User: A tyrosine on the target meets side chains from two different helices of a 67-residue minibinder. The target is large ribosomal subunit protein uL23 from a Candidatus Woesearchaeota archaeon, possibly just one domain of it.

Target sequence: MAATKRTEKGGEPPAKKEERVPIALDPYTIIKHPLSTEKGVRLMEAENKLLFVIDANATKRDVKTAIEKLYAAKVRNVNTFIQYGQKRAYVTFSAETPAINVATNLGLI

Starting binder: DAEGMSERERRQTIRAHLWAALNQKDPEEELRYVKRLLKKRGFGGYADYIEKTIREVRRELARLRAQ

Model: That tyrosine is target Y28. All structures and binding outcomes here are computed, not measured. Every substitution is in the binder, and the residues it touches are the target's. Each variant is compared with the template, the best design so far.

User: Binder D1 has no steady contact, while A20, in helix 1, rests against target L70 and Y71. Does D1I+A20V hold onto the target as well as the template?

Model: No, its predicted hold is far weaker, and no reliable complex emerges. Branched valine may crowd L70 and Y71, though its effect is not isolated.

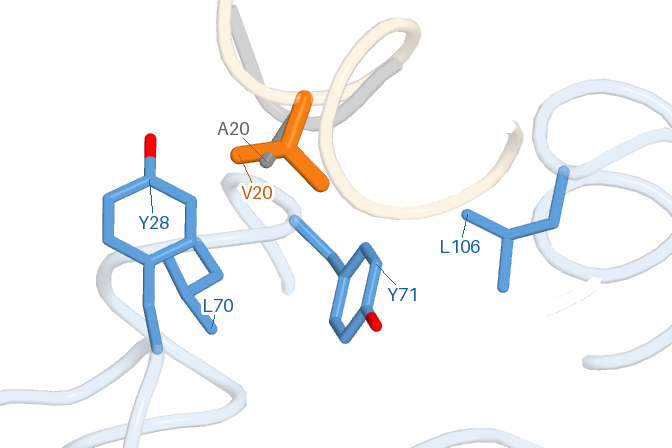
A20V near target Y28, L70 and Y71, with the old side chain gray, the new one orange and target residues blue. Here and below, any dashes link polar atoms that lie close in one sampled model; some don't hold up in repeat predictions, and the text doesn't count them.

User: In helix 1, Q12 hydrogen-bonds to target H33, and R15 to the L106 backbone. How does D1S+Q12E+R15S compare?

Model: It falls short in predicted affinity. E12 instead contacts P34 and L108 and bonds to S36, while S15 only grazes L106. Serine is probably too short to replace arginine there.

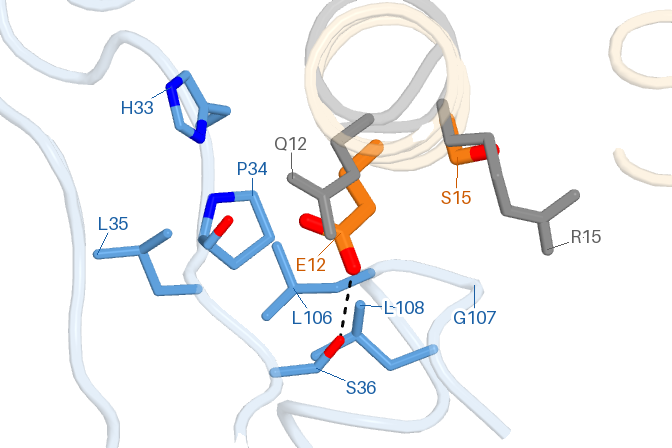
Q12E and R15S near target H33, P34, S36, L106 and L108.

User: Loop residue Q24 bonds to the target's K69 and L70 backbone. In helix 2, E30 bonds to Y28, and R41 forms a salt bridge with D26 and bonds to Y28 and T29. Verdict on Q24R+E30L+R41N?

Model: Strongly detrimental in the prediction, with no dependable placement. Disturbing several polar anchors together may be too much.

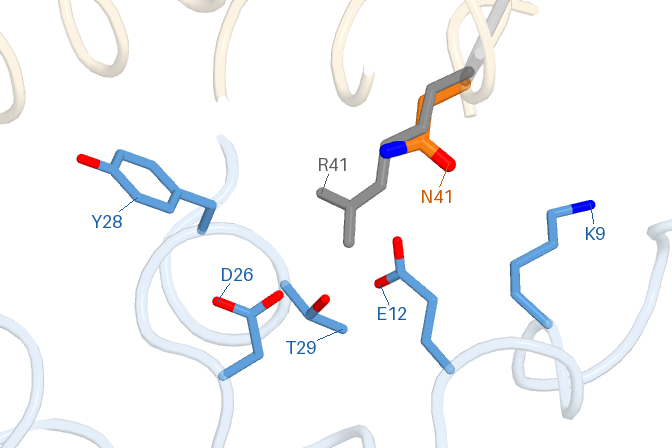
R41N laid onto the template's pose, near target D26, Y28 and T29.

User: E9 lies against target H33 and bonds to Q86, whereas K40 has no lasting contact. State how E9D+K40H alters the interaction.

Model: The computed interaction is about the same. The shorter D9 keeps H33 but loses Q86, suggesting that bond matters little. The template stays.

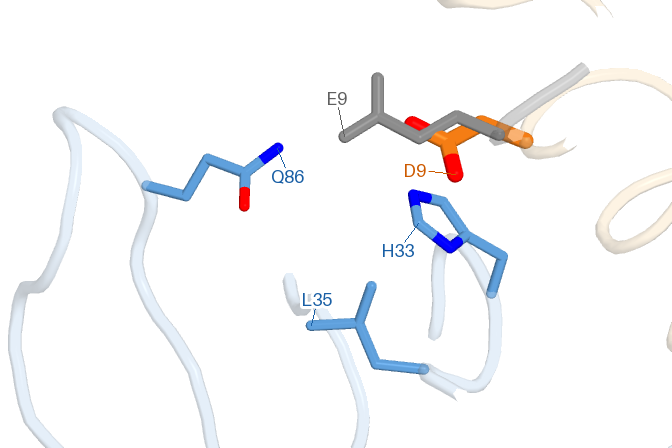
E9D near target H33, L35 and Q86.

User: The backbone of A16 bonds to target Y71, A20 meets L70 and Y71, and L37 leans on Y28. Assume A16R+A20N+L37Y were introduced. Is binding predicted to drop?

Model: Yes, steeply, and the model finds no convincing arrangement. Larger, polar side chains plausibly fit this mostly hydrophobic patch badly.

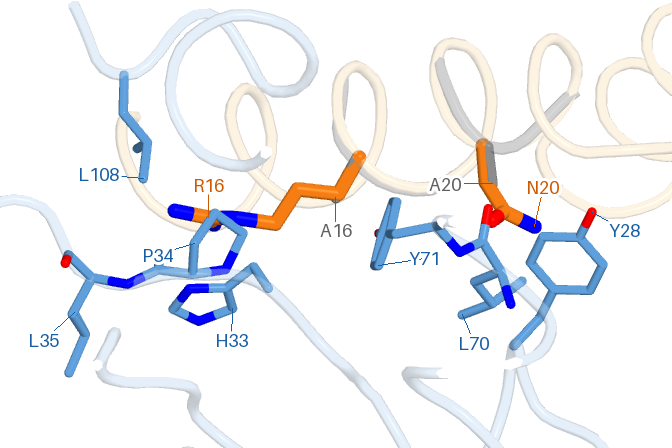
A16R and A20N laid onto the template's pose, near target P34, L70 and Y71.

User: A16 reaches target Y71 through its backbone, and E30 bonds to Y28. Does A16I+E30D hold on as well?

Model: Yes, it is predicted to hold better, and it becomes the template. The binder shifts, I16 nestles against P34, Y71 and L106, and D30 both bonds to Y28 and lies against it. Added hydrophobic burial is a likely reason, but either substitution could contribute.

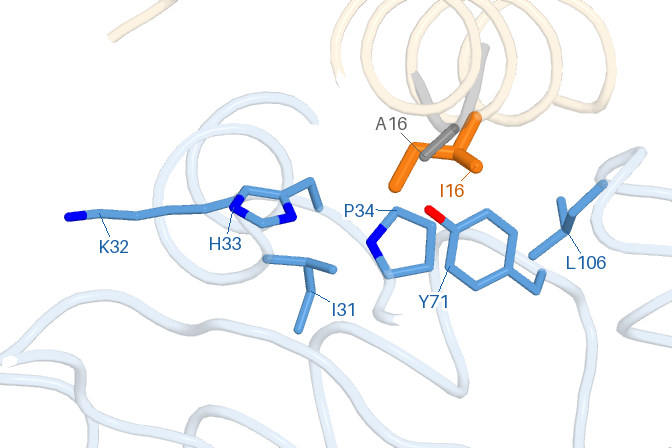
A16I near target P34, Y71 and L106.

User: Now I16 sits in that patch, W19 covers target Y71, N105 and L106, and N23 brushes L70, Y71 and A72. How does I16A+W19Y+N23K compare?

Model: Its predicted affinity falls far short. A16 keeps only P34, Y19 scarcely reaches N105, and binder R15 loses its grip on N105 and L106. K23 gains contact with L70, Y71 and A72, but that apparently cannot offset the lost packing.

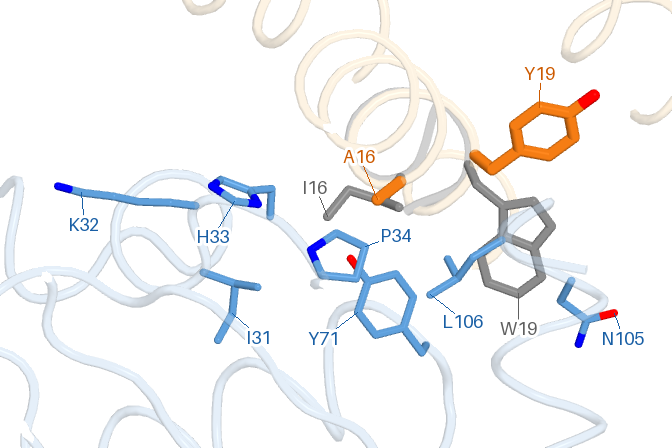
I16A and W19Y near target P34, Y71, N105 and L106.

User: R15 bonds to the target backbone at N105 and L106, H17 does so at Y28 and I31, and N23 makes only light contact. Verdict on R15L+H17I+N23W?

Model: Predicted to be very detrimental, leaving no credible complex. Leucine and isoleucine side chains cannot donate hydrogen bonds, which may leave those backbone groups unsatisfied.

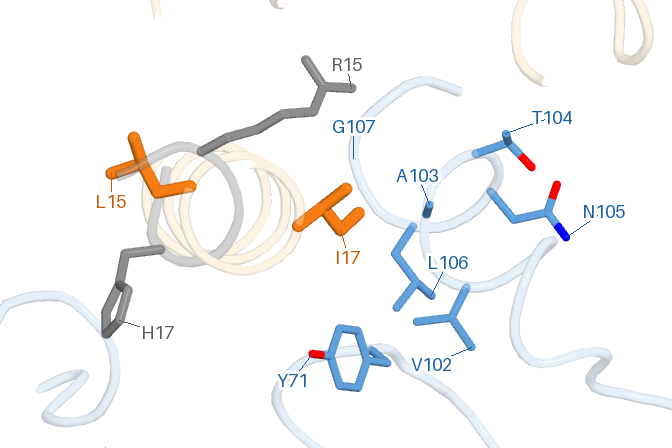
R15L and H17I, with target Y71, N105, L106 and G107.

User: I16 touches target P34, Y71 and L106. State how I16M alone alters the interaction.

Model: The modelled interaction is greatly diminished. Methionine reaches further, to I31, H33 and F52, but loses L106, and binder R15 lets go of N105 and L106. In this template, deeper reach seems to cost the neighbouring contacts.

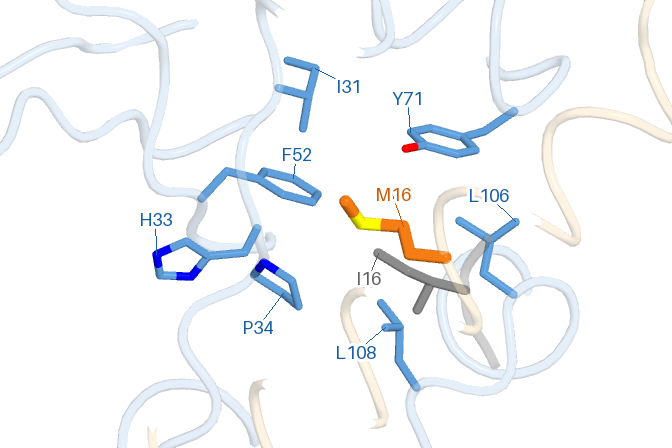
I16M near target I31, H33, P34, F52, Y71 and L106.

User: A20 sits against target Y28, L70 and Y71, and N23 skims L70, Y71 and A72. With A20G+N23M, is binding predicted to drop?

Model: No, it is predicted to stay about level, so the template remains. G20 hardly touches the target, M23 settles on L70 and A72, and binder Q24 gains a bond to K69. Binder R15 and W19 each lose a backbone bond, so gains and losses may cancel.

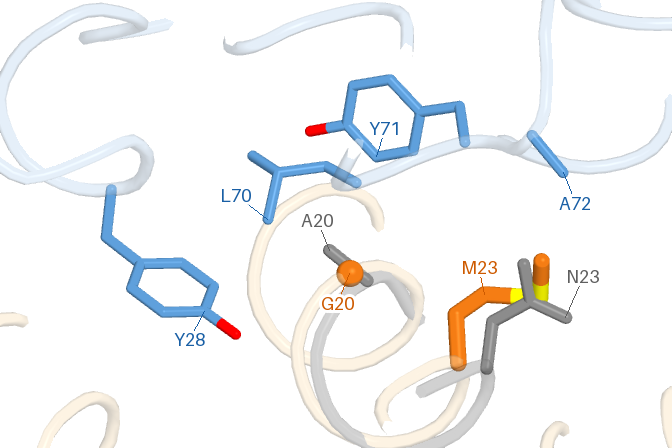
A20G and N23M near target Y28, L70, Y71 and A72.

User: V34, in helix 2, rests on target Y28, and L64, in helix 3, grazes N105. Does V34K+L64V hold on as well?

Model: No, it is predicted to hold far less well, with no trustworthy placement. A long, charged lysine probably disrupts the snug surroundings of Y28, although L64V may share the blame.

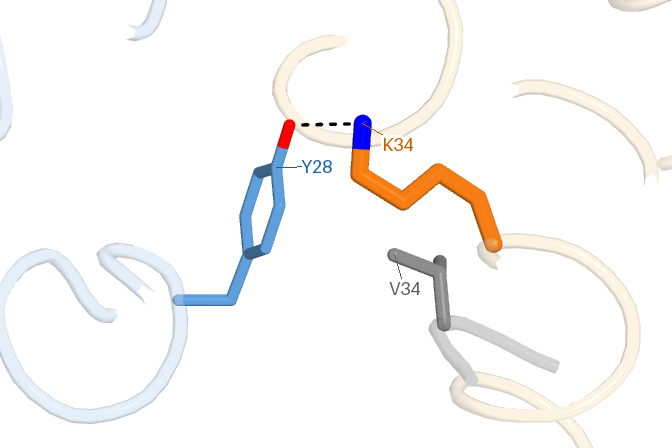
V34K beside target Y28.

User: R15 bonds to the target's N105 and L106 backbone, A20 meets Y28, L70 and Y71, and E60 brushes N105. How does R15D+A20R+E60D compare?

Model: It falls far below the template in predicted affinity, and no reliable complex forms. Aspartate cannot donate bonds to backbone carbonyls, and arginine likely overfills position 20.

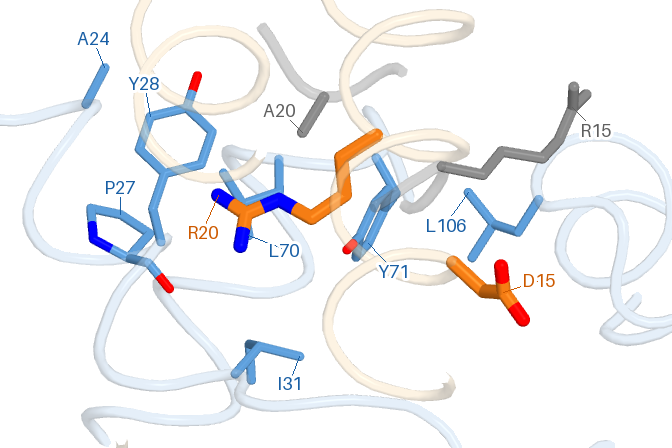
A20R and R15D laid onto the template's pose, near target Y28, L70, Y71 and L106.

User: Q12 lies against target P34 and L108, A20 against Y28, L70 and Y71, and L37 against Y28 and T29. Verdict on Q12H+A20I+L37I?

Model: Severely detrimental by prediction, with no settled binding mode. Every enlargement at position 20 has accompanied a collapse, which suggests crowding, though none is tested alone.

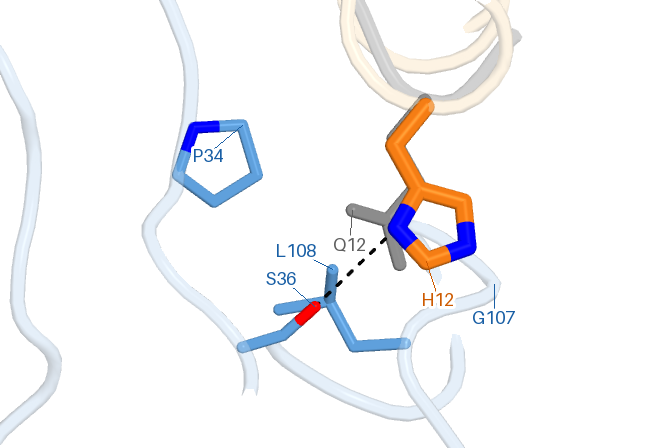
Q12H near target P34, S36, G107 and L108.

User: Loop residue M5 touches target H33, while A21 and Y33 flank Y28. State how M5F+A21I+Y33F alters the interaction.

Model: The predicted interaction is sharply diminished, and the binder's position is uncertain. Isoleucine may crowd Y28, and F33 lacks a hydroxyl for hydrogen bonding, but the cause is unresolved.

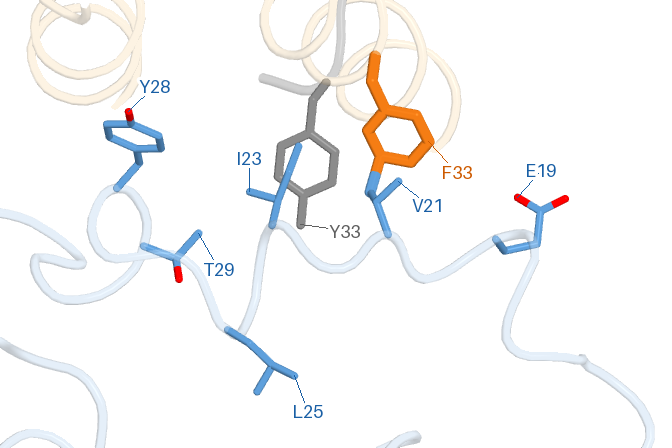
Y33F near target L25, Y28 and T29.

User: A20 still contacts target Y28, L70 and Y71. Assume A20G alone were introduced. Is binding predicted to drop?

Model: No, it is predicted to rise, making this the template. Glycine only brushes those residues, while binder N23 regains a bond to the L70 backbone. Removing the methyl group may let the helix sit more comfortably, outweighing glycine's usual cost to helix stability.

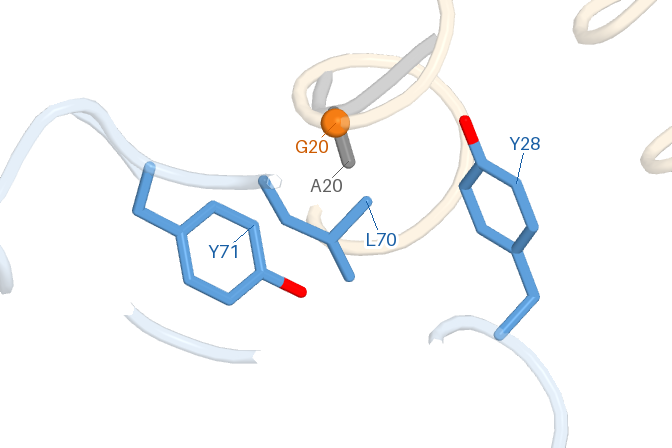
A20G near target Y28, L70 and Y71.

User: I16 contacts target P34, Y71 and L106, E29 has no stable partner, and R41 now bonds to the K32 backbone. Does I16W+E29N+R41W hold on as well?

Model: No, the predicted hold is much weaker, with no believable complex. A rigid indole may be too bulky at 16, and W41 is unlikely to reproduce arginine's bond.

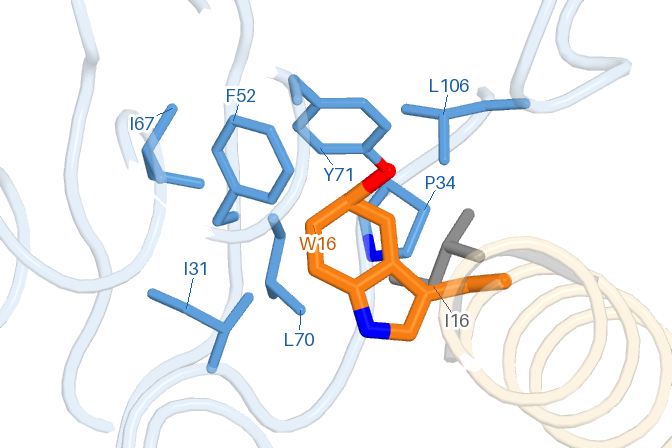
I16W near target I31, P34, F52, Y71 and L106.

User: I16 occupies that same patch, W19 covers target Y71, N105 and L106, and N23 bonds to the L70 backbone. How does I16M+W19Y+N23M compare?

Model: It outperforms the template in predicted affinity and replaces it. M16 reaches I31, H33 and F52 while keeping P34 and L106. Y19 retains tryptophan's partners and bonds to N105, M23 rests on Y71, and binder H17 switches its backbone bonding to K32. None of these substitutions belonged to an improvement earlier, so they probably depend on one another or on G20.

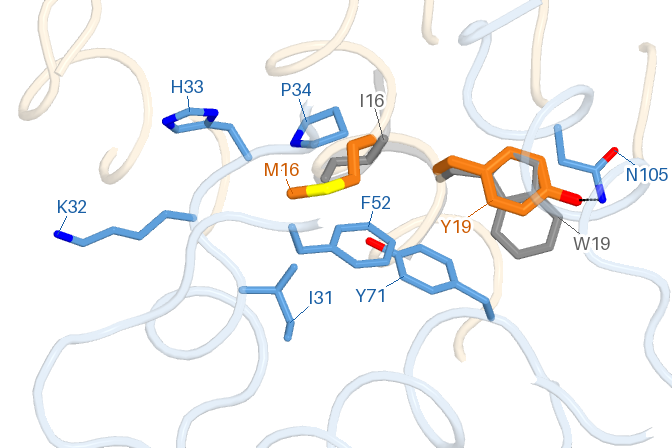
I16M and W19Y near target I31, P34, F52, Y71 and N105.

User: Q24 bonds to the backbone of target K69. Verdict on Q24E?

Model: Strongly detrimental in the prediction, even though E24 forms a salt bridge with K69. Glutamate cannot donate the amide's hydrogen bond, and an exposed charge pair may be poor compensation. The contacts alone do not explain so large a drop.

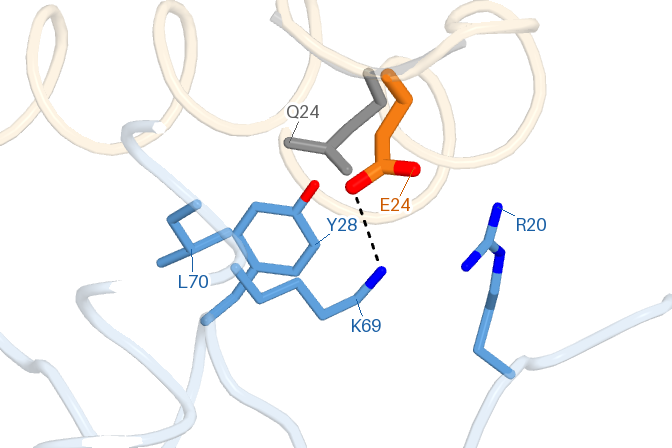
Q24E near target Y28, K69 and L70.

User: Which design is best overall, and what does this target want?

Model: The best carries A16M+W19Y+A20G+N23M+E30D relative to the start. It is predicted to bind far better, with a confidently modelled interface.

Final binder: DAEGMSERERRQTIRMHLYGALMQKDPEEDLRYVKRLLKKRGFGGYADYIEKTIREVRRELARLRAQ

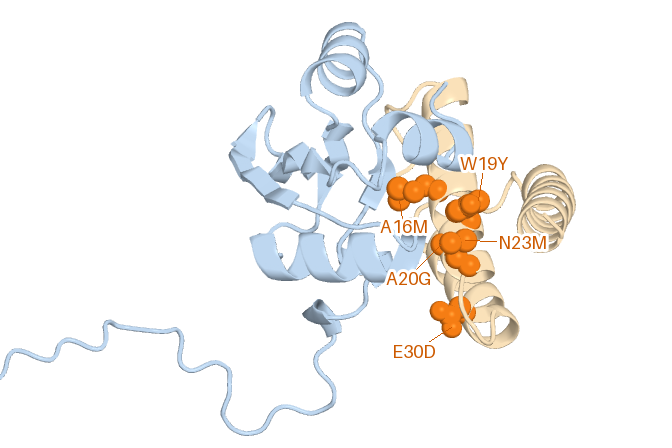
The whole final complex, with the target pale blue, the binder pale orange and side chains that differ from the start as orange spheres.

The predictions favor enclosing target Y28 with binder H17, A21, Y33, V34 and L37, with an acidic residue at 30 accepting its hydrogen bond. Binder position 16 suits a medium hydrophobic side chain against target P34 and L106: isoleucine, or methionine when accompanied by G20, Y19 and M23. Position 19 suits an aromatic ring across target Y71, N105 and L106, and position 20 favors glycine.

They also favor keeping binder R15, H17 and Q24 as hydrogen-bond donors to the target's backbone. They argue against anything larger than alanine at 20, arginine or tryptophan at 16, lysine at 34 and glutamate at 24. Of these warnings, only the last rests on a substitution tested alone.